Interviewer: The target is the HicB-like antitoxin of toxin-antitoxin system domain-containing protein from Pseudomonas: MHYPIIIEWGDERTAPGIEIPDIPGAVTAGATFEEAYDAAIEIVQTLLQKIRAEGLQIPLPTSVNKHRDNPEFAGRGWGMLKI

The starting nanobody, numbered sequentially along its chain, is: QVQLVESGGGSVQAGGSLRLSCAASGSTLSNYVMAWFRQAPGKGREGVAVILPNGKTFDAVKGRFTISQDNAKNTLYLQMNSLKPEDTAMYYCAAIDKDISKGVFILPGSFDYWGQGTQVTVSS

This is the structural model for those sequences.
């Protein structure tokens, strides 16, 4: 499965981080982007495993274009996370 | 062992601003990952912003809320601008004494130390 992700690259004052709109609570940050990205993979796997173990339907990815059309996400950078 | 006390909550009209404070005692904030969380009625706690020990920040509520820290006063802040009724919630500061080499999950279960919260109410 491929989840759209919001990418924040960070700069001198801001930390790099990742948000996953289709998976509530899946937000990570780190000292480097690689650390935030690795954490994003881990938290998605953990959350989906927990949801399945509870007998609930997992959140399915939606298209990146749907999220880009949302005004709340205007101007954000996008990528994909393969699970 | 850090102890955290929030203040600065209150009622404000939509479009307004508030600044929350979180006073720490028992330890210095500079060694912690510090975060603000909020909880609206009937919902779970959600992350708002985090500041790392290296001083860099990440906000989950882009462009409206800014986390900052004054190490001399041992105090964490949340500046909230352009407030909306949807921002109505109990706001909590939180801390974890953890090596950030693997990244940090901005989830309530990842944080060990919590304040008691301060209420923010935004009317239309």
């Amino acid at each position: 499965m491929h989840y759209p992700i919001i990418i924040e690259w960070g700069d001198e004052r801001t930390a790099p981080g990742i948000e996953i709109p289709d998976i509530p609570g899946a937000v990570t940050a780190g000292a480097t982007f690689e650390e935030a990205y690795d954490a994003a993979i881990e938290i998605v796997q953990t959350l989906l495993q927990k949801i399945r173990a509870e007998g609930l339907q997992i959140p399915l990815p939606t298209s990146v274009n749907k999220h880009r059309d949302n005004p709340e996400f205007a101007g954000r950078g996008w990528g994909m996370l393969k699970i | 062992q850090v102890q955290l006390v929030e203040s600065g909550g209150g009622s404000v009209q939509a479009g307004g601003s508030l600044r929350l404070s979180c006073a720490a005692s028992g330890s210095t904030l500079s060694n912690y990952v510090m975060a603000w969380f909020r909880q609206a009625p009937g919902k779970g706690r959600e992350g708002v912003a985090v500041i790392l020990p290296n001083g860099k920040t990440f906000d989950a509520v882009k462009g409206r809320f800014t986390i900052s820290q004054d190490n001399a006063k041992n105090t964490l802040y949340l500046q909230m601008n352009s407030l909306k009724p949807e921002d109505t919630a109990m706001y909590y500061c939180a801390a974890i004494d953890k090596d950030i080499s693997k990244g940090v999950f901005i989830l309530p279960g990842s944080f060990d130390y919590w304040g008691q919260g301060t209420q923010v109410t935004v009317s239309s």

Designer: All structures and outcomes here are computed, not measured, and real binding may differ.

Interviewer: The first round is L52M. The binder's Leu52, in CDR2, rests on the target's Gly30. What happens?

Designer: The swap is predicted to diminish binding. The model cannot place the binder reliably, perhaps because flexible methionine fits this spot less well than a branched side chain.

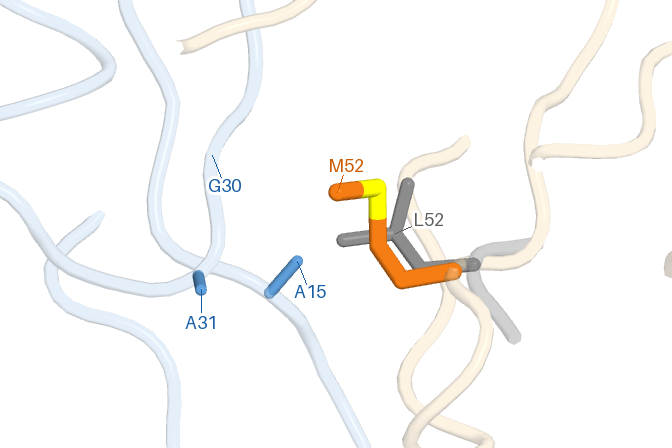
L52M near target Ala15, Gly30 and Ala31, with the old side chain gray, the new one orange and the target blue. Each close-up shows one of several predicted models, with close polar atoms joined by dashes; the description keeps to bonds found in a majority of the models.

Interviewer: And K56R? This CDR2 lysine hydrogen-bonds to the backbone of target Asp11 and lies along Arg13, Thr14 and Ala15.

Designer: Predicted binding diminishes, with no dependable pose. Arginine keeps the charge, so its broader tip may be what suits this loop poorly.

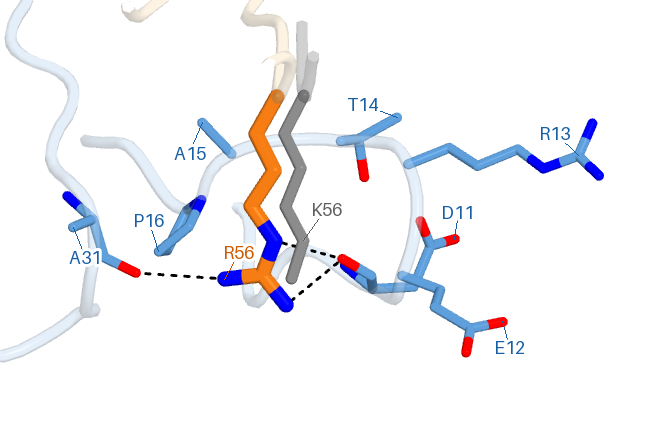
K56R beside the target loop from Asp11 to Pro16.

Interviewer: Next is L52I/F105H. Leu52 touches target Gly30, while Phe105, in CDR3, covers the helix residues Ala39, Glu42 and Ile43.

Designer: The pair is predicted to boost binding and becomes the current lead. Ile52 meets target Ala31, and binder Ile106 picks up Thr28. His105 keeps the helix contacts and hydrogen-bonds to Glu42. A polar ring plausibly suits that partly acidic surface, though either swap could be responsible.

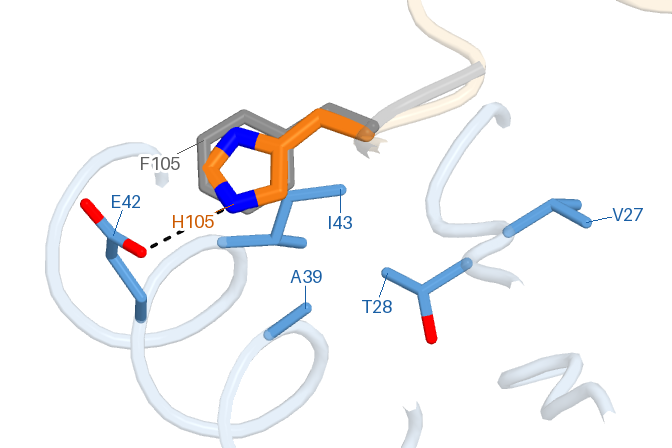
F105H with target Ala39, Glu42 and Ile43.

Interviewer: What about I106S/L107Q in CDR3? Ile106 pairs backbones with target Val27 and contacts Val27 and Thr28; Leu107 sits against Gly25 and Ile43.

Designer: Together they are predicted to diminish binding sharply. No reliable pose emerges, probably because polar side chains match this greasy patch poorly.

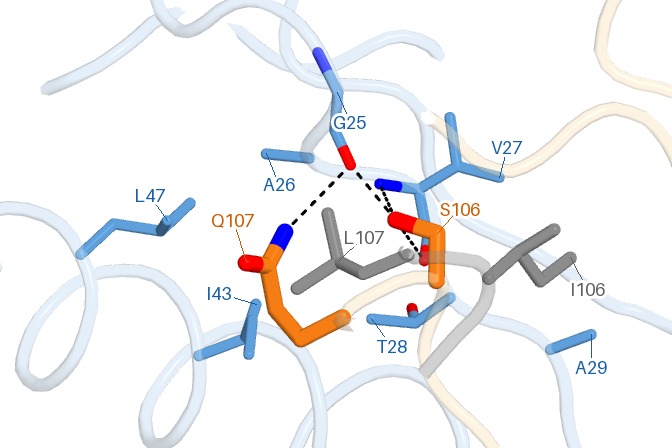
I106S/L107Q near target Gly25, Val27, Thr28 and Ile43.

Interviewer: Then I106L alone, at that same contact with Val27 and Thr28?

Designer: It is predicted to boost binding and joins the current lead. Leu106 keeps the backbone bond and packing with Val27 but drops Thr28, so the contacts don't explain the gain.

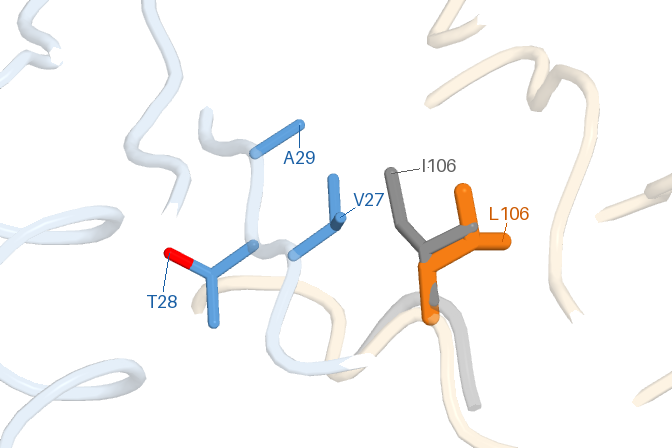
I106L beside target Val27, Thr28 and Ala29.

Interviewer: Now F58Y/G103D. In CDR2, Phe58 lies across the target's strand residues Glu8, Gly17, Val27 and Ala29. In CDR3, Gly103 grazes Ala29, Gly30, Glu35 and Ala39.

Designer: Expect diminished binding. Tyr58 adds Ala15, Pro16 and a hydrogen bond to Glu19, but Asp103 lands near target Glu42, and binder His105 loses its hold on that glutamate. Charge repulsion may outweigh the new contacts.

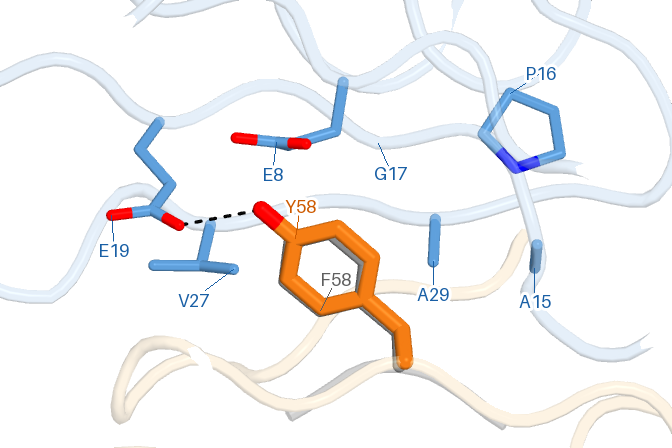
F58Y among target Glu8, Gly17, Glu19, Val27 and Ala29.

Interviewer: How does I52L/H105F fare? In the current lead, Ile52 touches target Ala15, Ala29, Gly30 and Ala31, and His105 sits on the helix, bonded to Glu42.

Designer: Restoring the original residues is predicted to diminish binding greatly. Leu52 reaches only Gly30, and Phe105 contacts Thr28, Ala39 and Ile43 but cannot make the Glu42 bond. Both losses could matter.

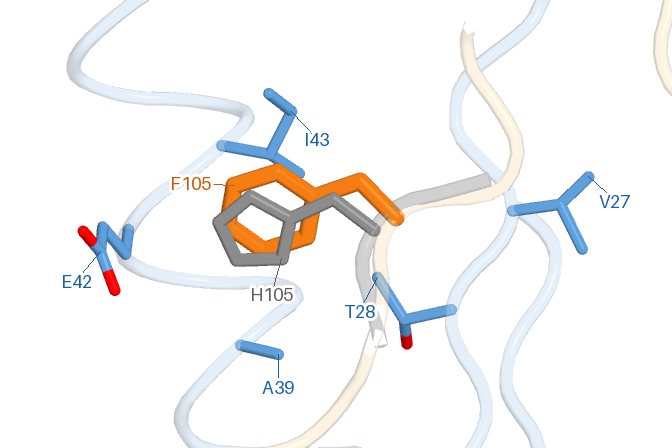
H105F with target Thr28, Ala39, Glu42 and Ile43.

Interviewer: And N54D/V104T? Asn54 in CDR2 brushes target Ala31, and Val104 in CDR3 pairs backbones with Ala29.

Designer: The model predicts diminished binding. Both contacts persist, and the binder's framework Lys62 now touches target Glu8, leaving the cause unclear.

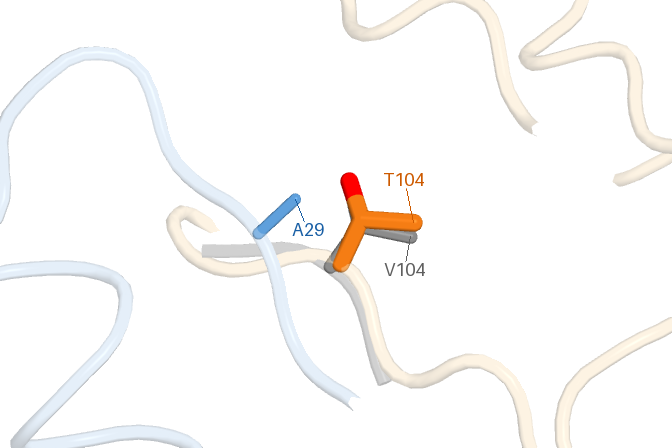
V104T beside target Ala29.

Interviewer: What of L107I, where leucine meets target Gly25 and Ile43?

Designer: Predicted binding is essentially unchanged, so leucine stays. Ile107 gives up Gly25 but keeps Ile43, which may be the more useful hydrophobic contact.

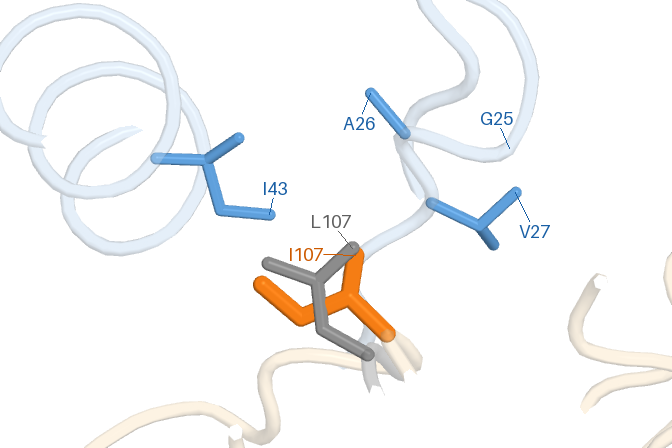
L107I near target Gly25 and Ile43.

Interviewer: Take I52L/L107F. Ile52 spans target Ala15 and Ala29 through Ala31; Leu107 touches Gly25 and Ile43.

Designer: This combination is predicted to diminish binding. Phe107 keeps leucine's partners and adds Ala26, while Leu52 again retains only Gly30. I suspect the lost packing at 52, though neither swap is isolated.

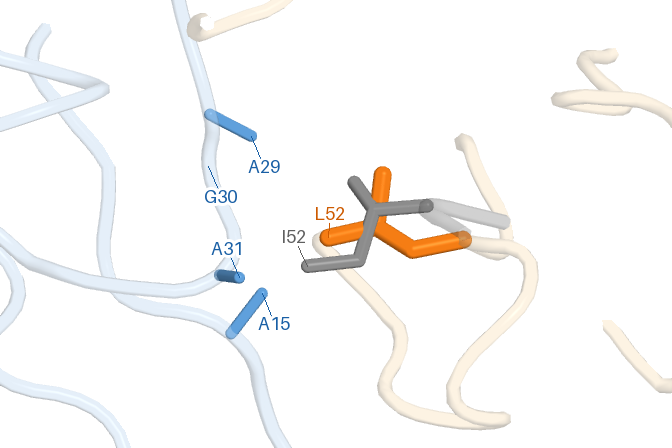
I52L near target Ala15, Ala29, Gly30 and Ala31.

Interviewer: Next comes V50S/G103D. Val50, in CDR2, skims target Ala29, and Gly103 lies lightly against Ala29, Gly30, Glu35 and Ala39.

Designer: The pair should diminish binding steeply, according to the prediction. Neither new residue holds a consistent contact. Binder Lys62 gains a salt bridge to target Glu8, but His105 loses Ala39 and Glu42, suggesting a looser grip on the helix.

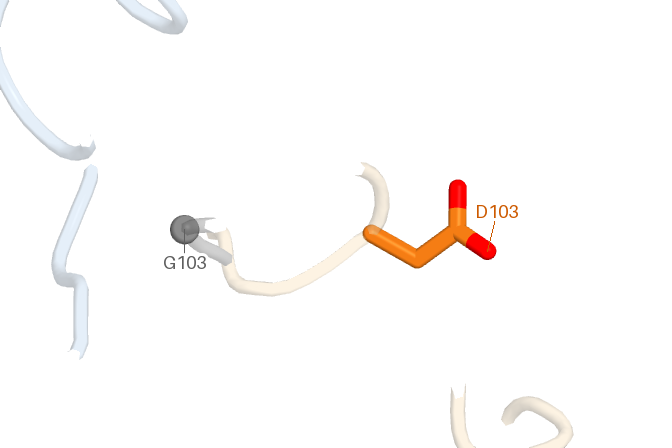
G103D, with the old binder laid onto the new pose and no target residue close enough to draw.

Interviewer: And V50S/G103N, replacing those same light contacts?

Designer: It too is predicted to diminish binding greatly. Asn103 touches target Glu35 and Ala39 and hydrogen-bonds to the Glu35 backbone, while Ser50 has no lasting contact. With no charge added, repulsion cannot be the whole story.

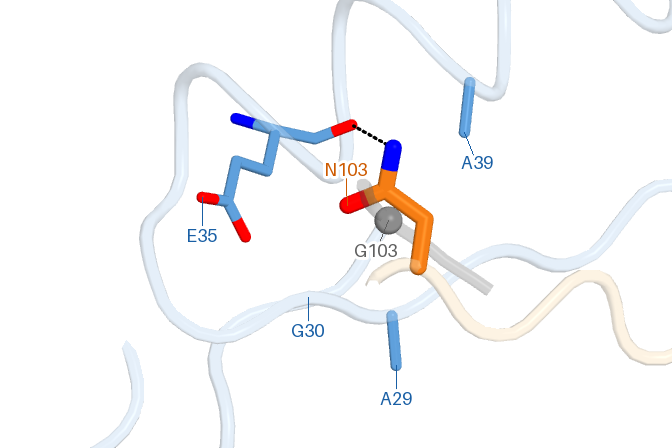
G103N with target Ala29, Gly30, Glu35 and Ala39.

Interviewer: What does G103D do alone, where glycine just reaches the target helix?

Designer: In the model, it diminishes binding. Asp103 presses on target Ala39 near the negative Glu35, and binder His105 loses its Glu42 bond. An acid seems ill suited beside this acidic helix.

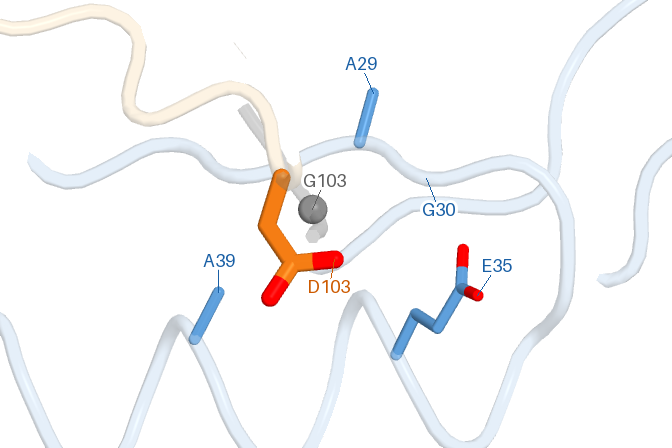
G103D with target Ala29, Gly30, Glu35 and Ala39.

Interviewer: Consider K56Y/L107V. Lys56 holds the target loop from Asp11 to Ala15, and Leu107 contacts Gly25 and Ile43.

Designer: These swaps are predicted to diminish binding severely. The binder shifts, putting Tyr56 on target Glu19 and Val27 and leaving Val107 without a stable partner. Binder Thr57 loses its backbone bond to Arg13, Ile52 leaves Ala15, and Phe58 leaves Glu8. Anchors in both CDRs have probably weakened.

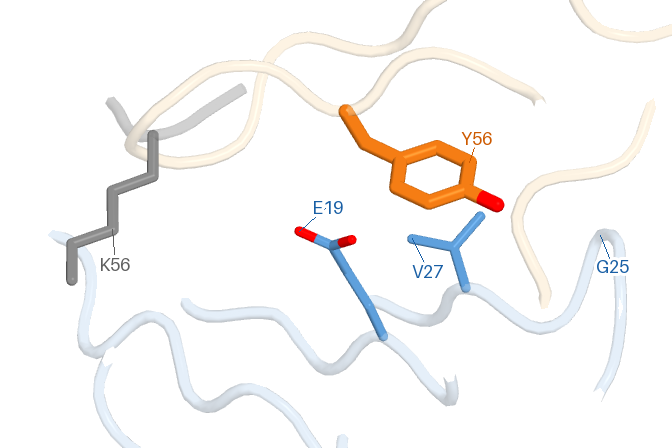
K56Y near target Glu19, Gly25 and Val27, with the old binder laid onto the new pose.

Interviewer: And G103N alone, at the glycine grazing target Ala29, Gly30, Glu35 and Ala39?

Designer: Diminished binding is the prediction. Asn103 rests on Ala39, so even a neutral side chain may crowd this gap. Both swaps at 103 fare worse with V50S than alone, suggesting that Val50 matters, perhaps by supporting the binder's loops.

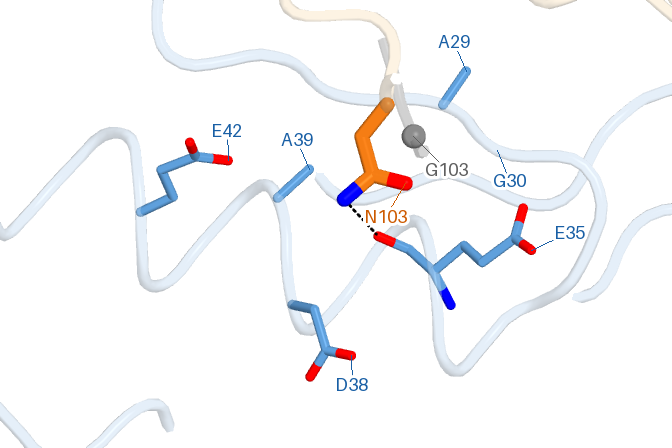
G103N near target Glu35, Asp38, Ala39 and Glu42.

Interviewer: What about F58Y/L107Y? Phe58 covers target Glu8, Gly17, Val27 and Ala29; Leu107 meets Gly25 and Ile43.

Designer: They are predicted to boost binding, and both enter the current lead. The old contacts remain. Tyr58 adds Pro16 and a hydrogen bond to Glu19, and Tyr107 extends to Leu47 on the helix. A hydroxyl beside an acid and a larger ring on hydrophobic residues could both help, but the credit cannot be divided.

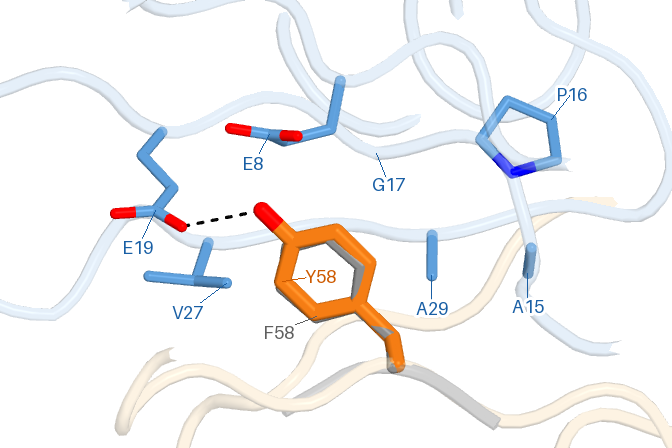
F58Y with target Glu8, Pro16, Gly17, Glu19, Val27 and Ala29.

Interviewer: Which design is best overall?

Designer: The one carrying L52I/F58Y/F105H/I106L/L107Y, which has a confidently modelled interface and is predicted to bind far better than the start: QVQLVESGGGSVQAGGSLRLSCAASGSTLSNYVMAWFRQAPGKGREGVAVIIPNGKTYDAVKGRFTISQDNAKNTLYLQMNSLKPEDTAMYYCAAIDKDISKGVHLYPGSFDYWGQGTQVTVSS

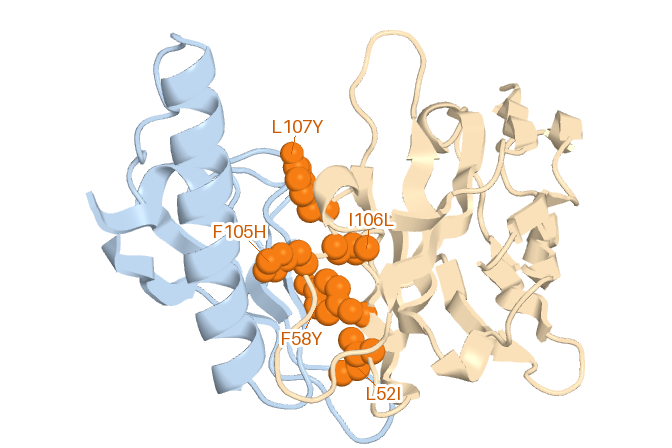
The final complex, target pale blue and binder pale orange, with side chains that differ from the start as orange spheres.

Interviewer: So what does this target want from a binder?

Designer: The predictions favor a framework of backbone pairing: binder Thr57 with target Arg13 and Ala15, Val104 with Ala29, and Leu106 with Val27.

Around it, in CDR2, they favor isoleucine at 52 against the target's small alanines and glycine, lysine at 56 along the Asp11 loop, and tyrosine at 58 reaching Glu19. In CDR3, they favor histidine at 105 bonding to Glu42, leucine at 106, and a large side chain such as tyrosine at 107 against Ile43 and Leu47. The support for 52, 58, 105 and 107 rests mainly on paired swaps.

They also favor keeping Val50 and Gly103. They argue against methionine at 52, arginine at 56, small polar residues or glutamine across the 106–107 pair, and aspartate or asparagine at 103, beside the target's acidic helix.